Researcher: The target is a DUF6565 domain-containing protein from uncultured Bacteroides sp.

Target sequence: MTATKAEYLSHFHAFVEQVKRDHTQYTDSEWEWADKRYDAYTGREYDFYDGTYTKFEKEEIGRLKGAYTKLKIKKAAGDMKEGVKEALSTGKGFLKGLWE

Starting nanobody, numbered sequentially: QVQLVESGGGLVQSGDSLRLSCTASGRTFSISDAGWYRQAPGKRRELVADILLSGSTYYADSVKGRFTISRDNTKDTVYLQMNSLKPEDTAVYYCNAFFARVARLYWGKGTQVTVSS

Backbone model:
Amino acid sequence: MTATKAEYLSHFHAFVEQVKRDHTQYTDSEWEWADKRYDAYTGREYDFYDGTYTKFEKEEIGRLKGAYTKLKIKKAAGDMKEGVKEALSTGKGFLKGLWE
Amino acid sequence: QVQLVESGGGLVQSGDSLRLSCTASGRTFSISDAGWYRQAPGKRRELVADILLSGSTYYADSVKGRFTISRDNTKDTVYLQMNSLKPEDTAVYYCNAFFARVARLYWGKGTQVTVSS
Repeated sequence: MTATKAEYLSHFHAFVEQVKRDHTQYTDSEWEWADKRYDAYTGREYDFYDGTYTKFEKEEIGRLKGAYTKLKIKKAAGDMKEGVKEALSTGKGFLKGLWE
Repeated sequence: QVQLVESGGGLVQSGDSLRLSCTASGRTFSISDAGWYRQAPGKRRELVADILLSGSTYYADSVKGRFTISRDNTKDTVYLQMNSLKPEDTAVYYCNAFFARVARLYWGKGTQVTVSS
């Protein structure tokens, strides 16, 4: 059965809510799932209803994209912090070994 | 409480076909989006195929032309038809289903597919 535009918008909203709620528990595999699903919602699903969107609907889609982007920025910042922490820990061990 | 149950896995020869099924039980919400993932030993779980509310599908390059995802909403069931199986397809196959009404993603427990040469 073909979904309606209203159902697509509702599902995209529900998807973003699920990621907002659960992203701190995501492994790399869950992030891959989320990114693939986001790409589908903003690509092939969006394109399916192209030419039918009101201004209000486009604004809502923009809001959902912004919310997801914010989560991706937050993830990238966290990954960078963890990389720095590992680098500092490794460097401490290396220096300690030289000293001894 | 929703449970996803996979079936149809097993041991087959290279070149054989299998059909996996994934059925949702419990509360009777319609499946919105569904996908099949696989995980081989020592590897990350990877997306094999998905099917969205619109009926549009995605396939990983490694399975295009050989695998087909489909669903029967009257049975709350998602299928993966796997043709021309190769040893590289050996993995545990997991389904997932997203239920937008409750904004929840569920994963099945997985079914083993083993393809011998």

Modeller: Every structure and every effect on binding here is a computational prediction, not a measurement.

Researcher: After Phe98 to Asp and Ala103 to Pro in CDR3, is the binder predicted to bind more or less avidly?

Modeller: Far less avidly, it seems, with no reliable pose. In the starting design, Phe98 rests on target Ala14, Phe15 and Gln18, while Ala103 touches target Ala14. Putting a charge on that largely nonpolar patch is probably costly, though this variant cannot separate the changes.

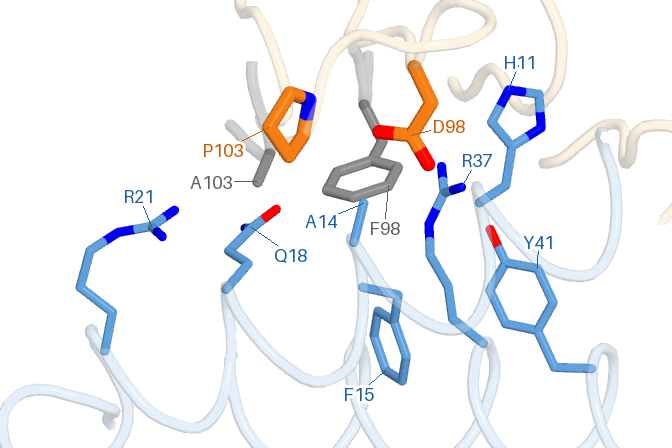
Phe98 to Asp and Ala103 to Pro near target Ala14, Phe15 and Gln18, with old side chains gray, new ones orange and target residues blue. Dashes in these pictures mark polar contacts in a single prediction; the text goes by what most predictions agree on, which may be fewer bonds.

Researcher: Do Ser32 to Pro in CDR1 and Ala103 to Pro tighten or loosen the modelled complex?

Modeller: They tighten it greatly, making this the current lead. Pro103 keeps a backbone hydrogen bond to target Arg21 and adds packing on target Gln18. Position 32 lets go of target His11, which binder Asp33 now hydrogen-bonds, and binder Trp107 reaches target Ser29 and Glu30. The prolines may stiffen the loops favorably. Pro103's presence here also points to Asp98 as the earlier problem.

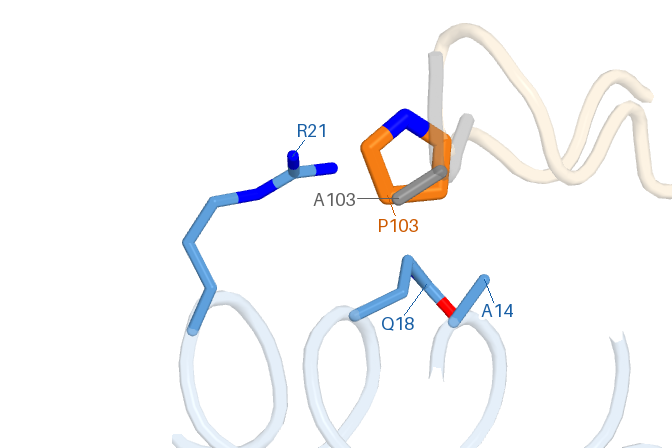
Ala103 to Pro beside target Ala14, Gln18 and Arg21.

Researcher: Is binding predicted to be better with Asp33 to Thr and Ala34 to Thr in CDR1?

Modeller: No, much worse. Asp33 hydrogen-bonds to target His11 and Tyr41, whereas Thr33 only leans on target Arg37. Position 34 stays marginal, and binder Asp50 loses its salt bridge to target Arg44. Threonine probably cannot replace the carboxylate's polar contacts.

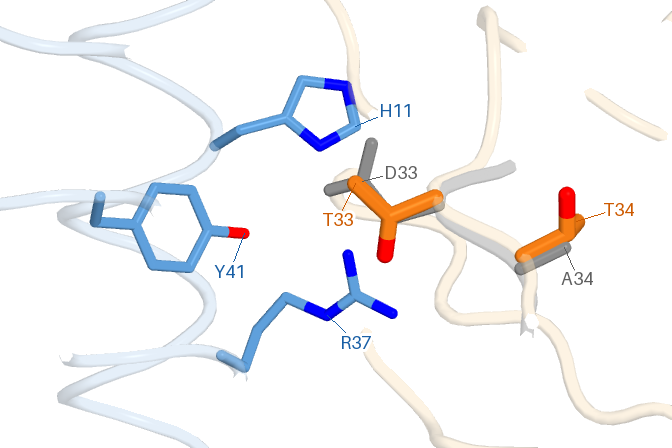
Asp33 to Thr and Ala34 to Thr near target His11, Arg37 and Tyr41.

Researcher: Do Asp50 to Asn and Tyr58 to His in CDR2, plus Leu105 to Gln in CDR3, leave the target more firmly bound?

Modeller: No, far less firmly in the prediction, which finds no dependable pose. Asn50 lacks the charge that pairs with target Arg44, and Gln105 replaces a hydrophobic partner for target Trp33. Either could matter, while Tyr58 offers little contact to lose.

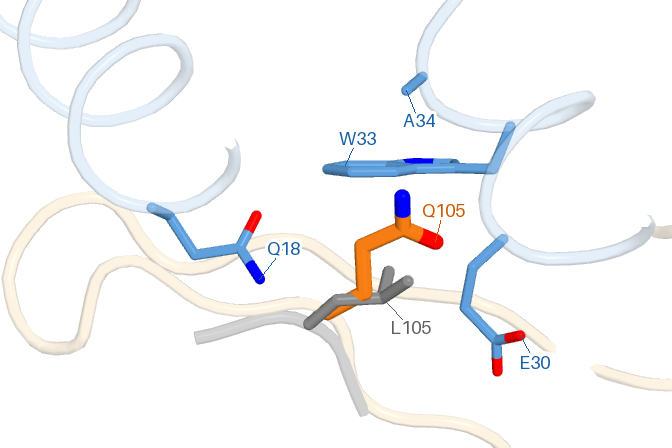
Leu105 to Gln near target Trp33, laid onto the earlier design's pose.

Researcher: Tell me if Asp33 to Gln, Phe98 to Gln and Ala100 to Met compromise binding.

Modeller: Yes, predicted binding is severely compromised, and the pose is uncertain. The variant gives up both Asp33's charge and the Phe98 ring, which in the current lead also touches target Trp33. Any effect of enlarging Ala100, a CDR3 residue against target His11, is masked.

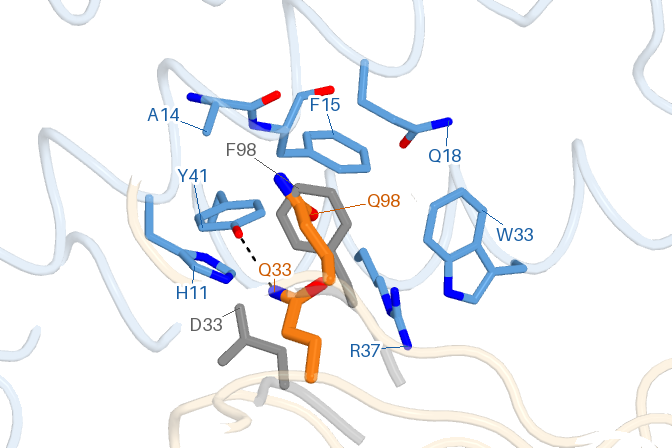
Phe98 to Gln and Asp33 to Gln near target Phe15, Trp33 and Tyr41.

Researcher: After Asp33 to Glu and Phe98 to Ser, is binding more or less avid?

Modeller: Much less avid, the model suggests. Glu33 keeps both hydrogen bonds and adds a salt bridge to target Arg37, but Ser98 abandons target Ala14, Phe15, Gln18 and Trp33. The missing ring is the likelier cause.

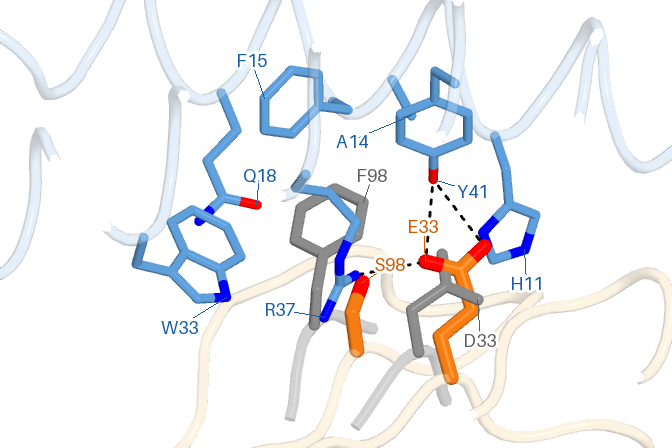
Phe98 to Ser and Asp33 to Glu near target Phe15, Trp33 and Arg37.

Researcher: In the model, do Asp33 to Glu, Leu53 to Asp and Phe98 to Asp tighten or loosen the complex?

Modeller: They loosen it drastically, leaving no trustworthy pose. Leu53, in CDR2, lies on target Ala3, Glu7 and His11, where aspartate could be repelled by the glutamate. Phe98's packing is sacrificed too, so the blame cannot be divided.

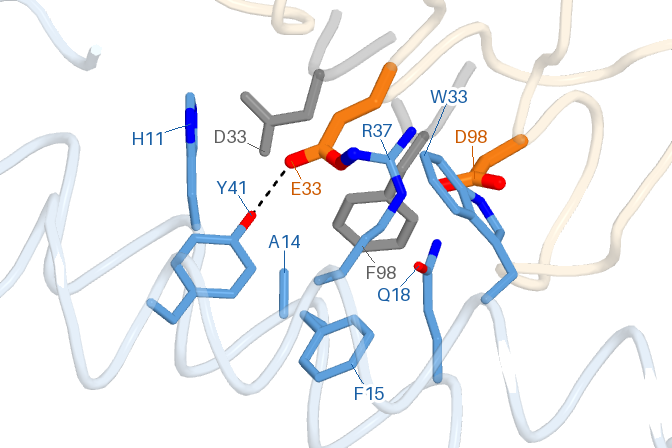
Phe98 to Asp and Asp33 to Glu near target His11, Phe15 and Tyr41.

Researcher: Does the binder bind better with Pro103 to Glu and Leu105 to Ile?

Modeller: No, it is predicted to bind about the same, so the current lead stays. Glu103 trades packing on target Gln18 for a salt bridge to target Arg21, and Ile105 still meets target Trp33. Binder Trp107 loses its contacts, so gains and losses may cancel.

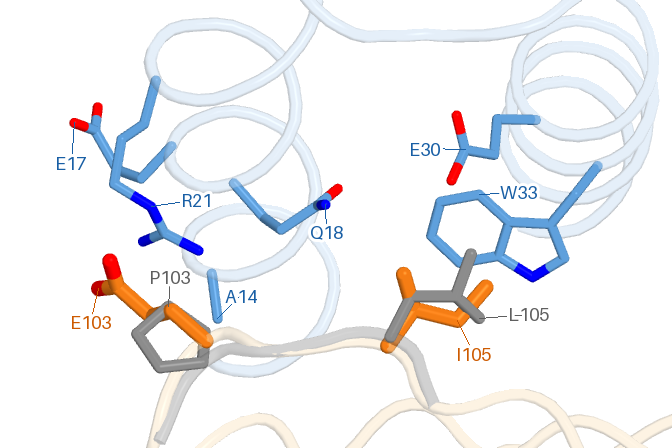
Pro103 to Glu and Leu105 to Ile near target Arg21 and Trp33.

Researcher: I'm curious whether Asp50 to Tyr and Tyr58 to Ser hold the target more firmly.

Modeller: No, far less firmly, as computed. Tyr50 lies against target Trp33 and Lys36 instead of pairing with target Arg44, and Ser58 makes no lasting contact. Binder Asp33 also loses its bond to target His11. Aromatic bulk seems a poor substitute for this charge.

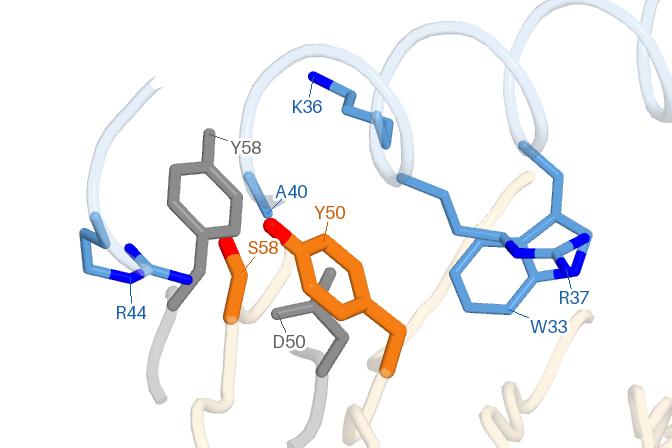
Asp50 to Tyr and Tyr58 to Ser near target Trp33, Lys36 and Arg44.

Researcher: Tell me if Ala34 to Tyr and Ala100 to Met compromise binding.

Modeller: No, predicted binding is intact but no better, so neither is kept. Tyr34 only grazes target Arg37, and Met100 sits on target His11 as alanine does. Both positions apparently have room for larger side chains.

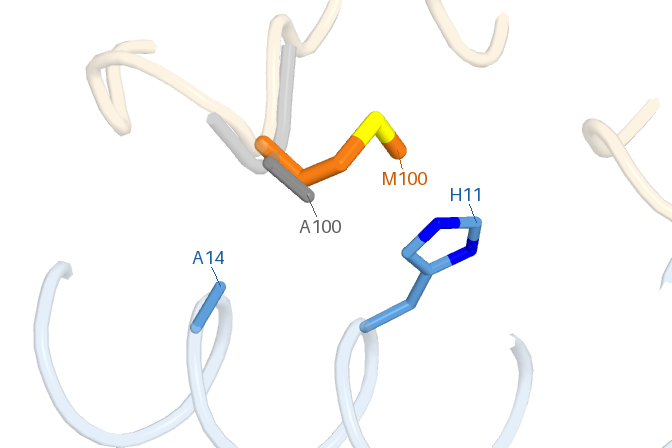
Ala100 to Met beside target His11 and Ala14.

Researcher: After Asp33 to Gly and Phe98 to Leu, is the binder more or less avid?

Modeller: Far less avid, by prediction, with no settled pose. Glycine has no side chain to bond with target His11 or Tyr41. Leucine stays hydrophobic but may not span target Phe15 and Trp33 as the ring does. Either loss could be responsible.

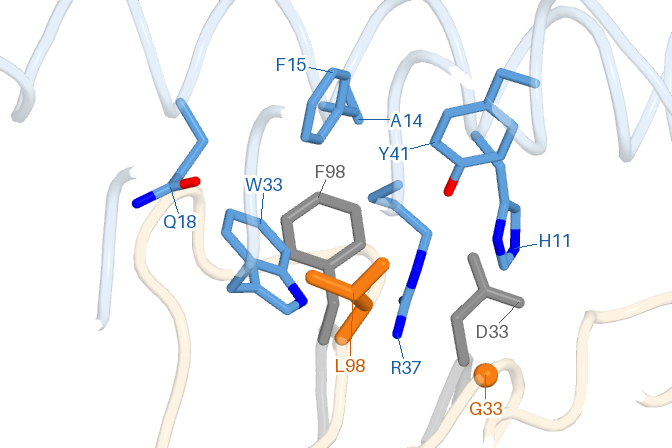
Phe98 to Leu and Asp33 to Gly near target Phe15, Trp33 and Tyr41, laid onto the earlier design's pose.

Researcher: Do Leu53 to Phe and Pro103 to Ala tighten or loosen the modelled complex?

Modeller: They tighten it, and this becomes the current lead. Phe53 keeps leucine's contacts and also reaches target Tyr8, while binder Ser54 gains a backbone hydrogen bond with target Thr2. Binder Asp33 shifts from target His11 toward Arg37. Ala103 gives up target Gln18, so the larger ring plausibly supplies the gain, and proline at 103 looks dispensable.

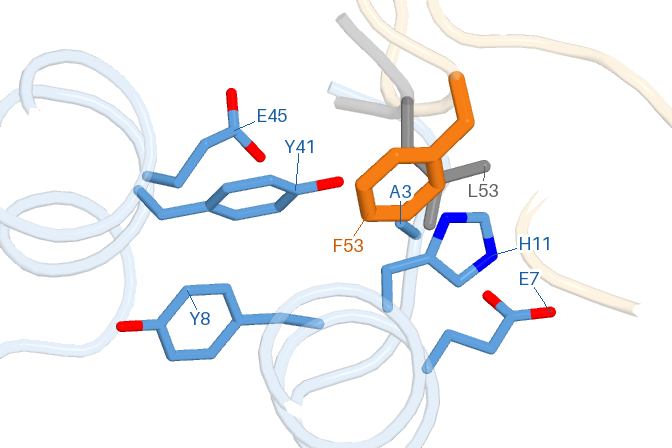
Leu53 to Phe among target Ala3, Glu7, Tyr8 and His11.

Researcher: Is predicted binding better with Asp33 to Arg and Phe53 to Ser?

Modeller: No, much worse, and the model cannot place the binder reliably. Asp33 forms a salt bridge with target Arg37, so arginine would set like charges together. Serine also removes the ring that covers target Tyr8 and His11.

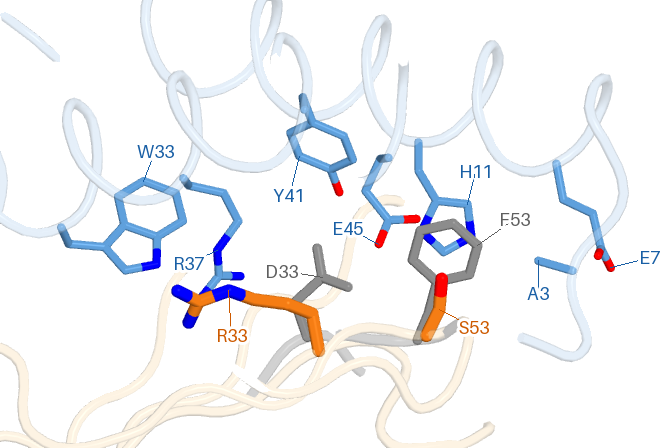
Asp33 to Arg and Phe53 to Ser near target His11, Arg37 and Tyr41, laid onto the earlier design's pose.

Researcher: Do Ser56 to Lys in CDR2 and Leu105 to Ile leave the target more firmly bound?

Modeller: No, the prediction is far less firmly. Ser56 hydrogen-bonds to target Arg44 and Glu45. Lys56 forms a salt bridge with that glutamate but brings positive charge against the arginine, and binder Ser54 loses target Met1 and Thr2. Ile105 still touches target Trp33 and appeared in a neutral variant, so lysine is the stronger suspect.

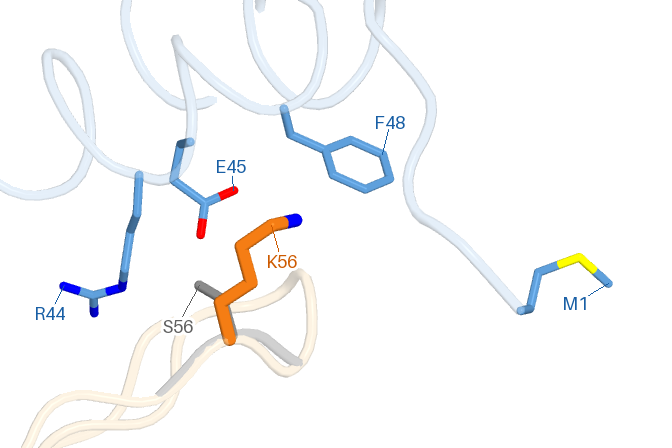
Ser56 to Lys near target Met1, Arg44, Glu45 and Phe48.

Researcher: Tell me if Ile31 to Leu in CDR1 and Leu52 to Phe in CDR2 compromise binding.

Modeller: Yes, heavily, in the model. Position 31 only brushes target His11 either way. Phe52 keeps leucine's contacts with target Arg37, Ala40 and Glu45 and adds Tyr41, while binder Ser54 loses its backbone bond to target Thr2. Crowding is possible, but the contacts don't explain so large a drop.

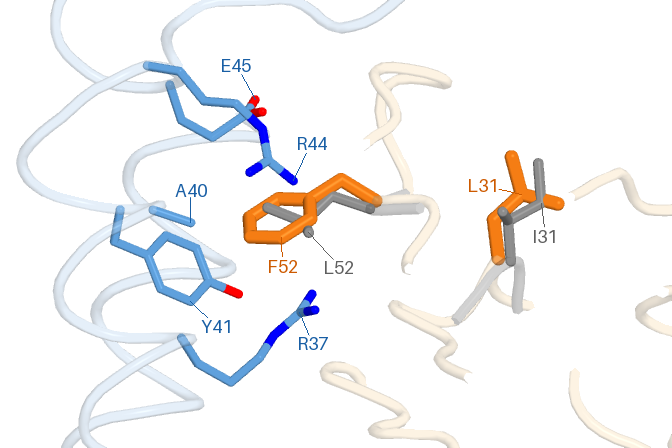
Leu52 to Phe and Ile31 to Leu, with target Arg37, Ala40, Tyr41 and Glu45.

Researcher: After Ala34 to Trp, Phe53 to Tyr and Thr57 to Leu, is binding more or less avid?

Modeller: More avid, the prediction says, and all three carry into the current lead. Tyr53 no longer packs on target Tyr8 but keeps the ring's other contacts and hydrogen-bonds to target Glu45. Trp34 and CDR2's Leu57 hardly meet the target. The new hydroxyl is a plausible explanation, though no variant isolates it.

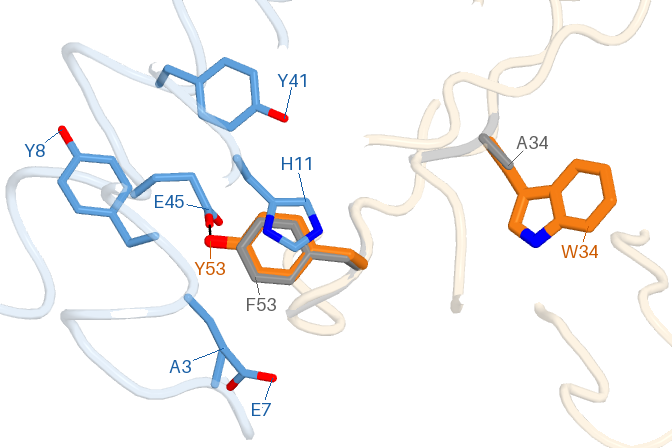
Phe53 to Tyr and Ala34 to Trp, with target Glu7, His11 and Glu45.

Researcher: In the model, do Ser54 to Lys and Phe98 to Tyr tighten or loosen the complex?

Modeller: They loosen it. Lys54 makes a salt bridge to target Glu45 but loses target Met1 and Thr2, and binder Tyr53's bond to that glutamate disappears. Tyr98 retains only target Trp33, perhaps because its hydroxyl fits poorly near target Phe15.

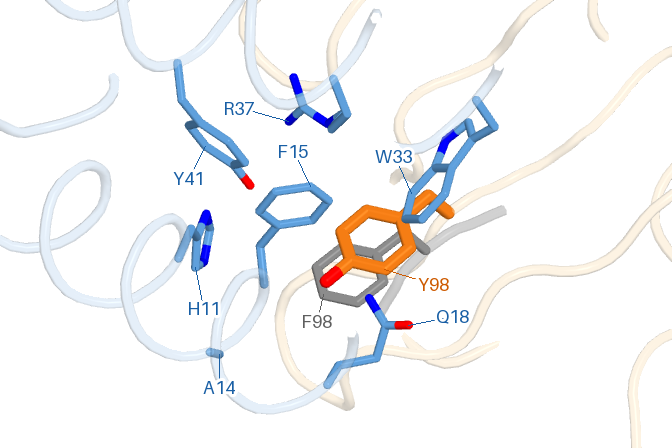
Phe98 to Tyr near target Ala14, Phe15, Gln18 and Trp33.

Researcher: Is binding better with Tyr53 to Glu, Tyr58 to Phe and Ala103 to Gly?

Modeller: No, it is predicted to be much worse. Glu53 hydrogen-bonds to target Thr2 and His11, but the ring's packing is gone, and target Glu7 and Glu45 may repel it. Gly103 loses target Ala14, while position 58 remains peripheral.

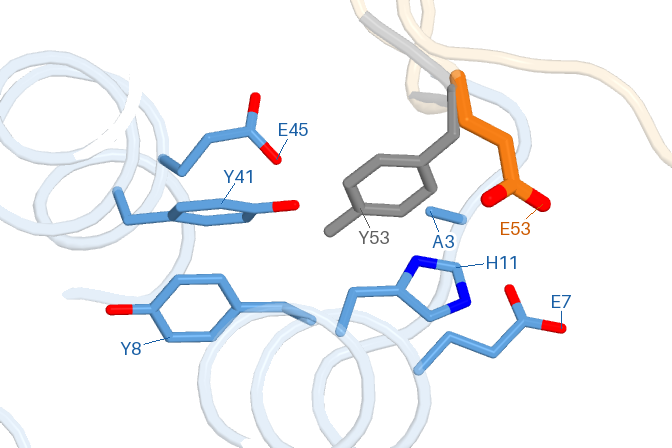
Tyr53 to Glu near target Glu7, His11 and Glu45.

Researcher: Do Leu52 to Val and Tyr58 to Thr leave the target more firmly bound?

Modeller: No, less firmly, as modelled. The shorter Val52 keeps target Arg37 but misses Glu45, and Thr58 scarcely touches the target. Binder Tyr53 and Ser56 lose their bonds to target Glu45, and Asp50 its bridge to target Arg44. Leucine may be the size that holds this network together.

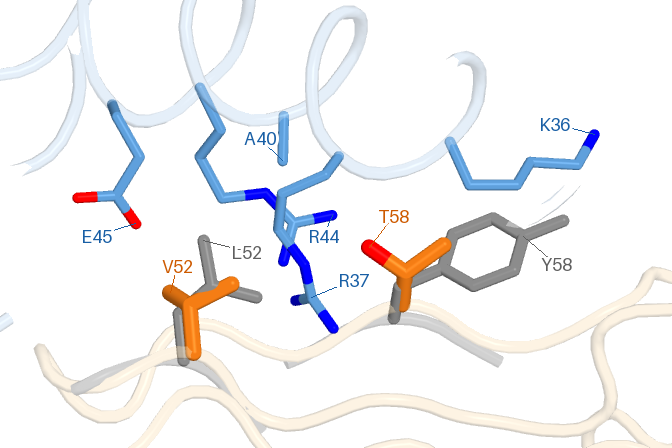
Leu52 to Val and Tyr58 to Thr near target Arg37, Arg44 and Glu45.

Researcher: Which design comes out best, and what does this target want?

Modeller: The best carries Ser32 to Pro, Ala34 to Trp, Phe53 to Tyr (originally Leu) and Thr57 to Leu. It has a confident modelled interface and far better predicted binding than the start.

Final sequence: QVQLVESGGGLVQSGDSLRLSCTASGRTFSIPDWGWYRQAPGKRRELVADILYSGSLYYADSVKGRFTISRDNTKDTVYLQMNSLKPEDTAVYYCNAFFARVARLYWGKGTQVTVSS

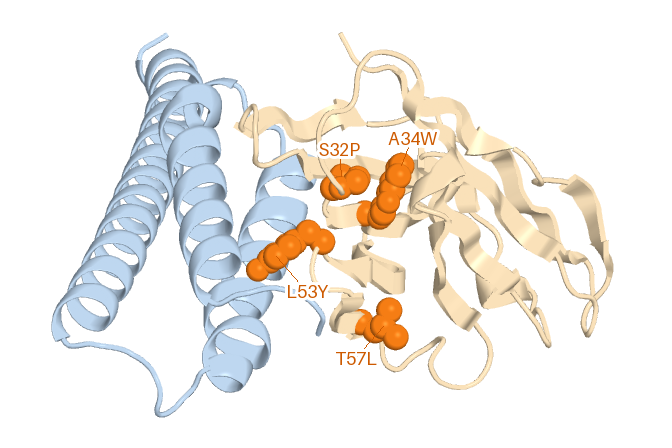
The final complex, with the target pale blue, the binder pale orange and side chains differing from the start as orange spheres.

Modeller: The predictions favor binder Phe98 against target Ala14, Phe15, Gln18 and Trp33, with an aliphatic residue at 105 also on that tryptophan. They favor acidic Asp33 and Asp50 facing target Arg37 and Arg44. In CDR2, they prefer leucine at 52, an aromatic at 53, and serines at 54 and 56, with Tyr53 and both serines bonding to target Glu45. Pro32 is worth keeping, perhaps for loop shape, while binder positions 34, 100 and 103 look more tolerant.

Because the changes come in groups, individual blame is inferred. Still, the predictions argue against replacing Phe98, removing either negative charge, resizing Leu52, putting small or acidic residues at 53, or using lysine at 54 or 56, even when it adds a salt bridge.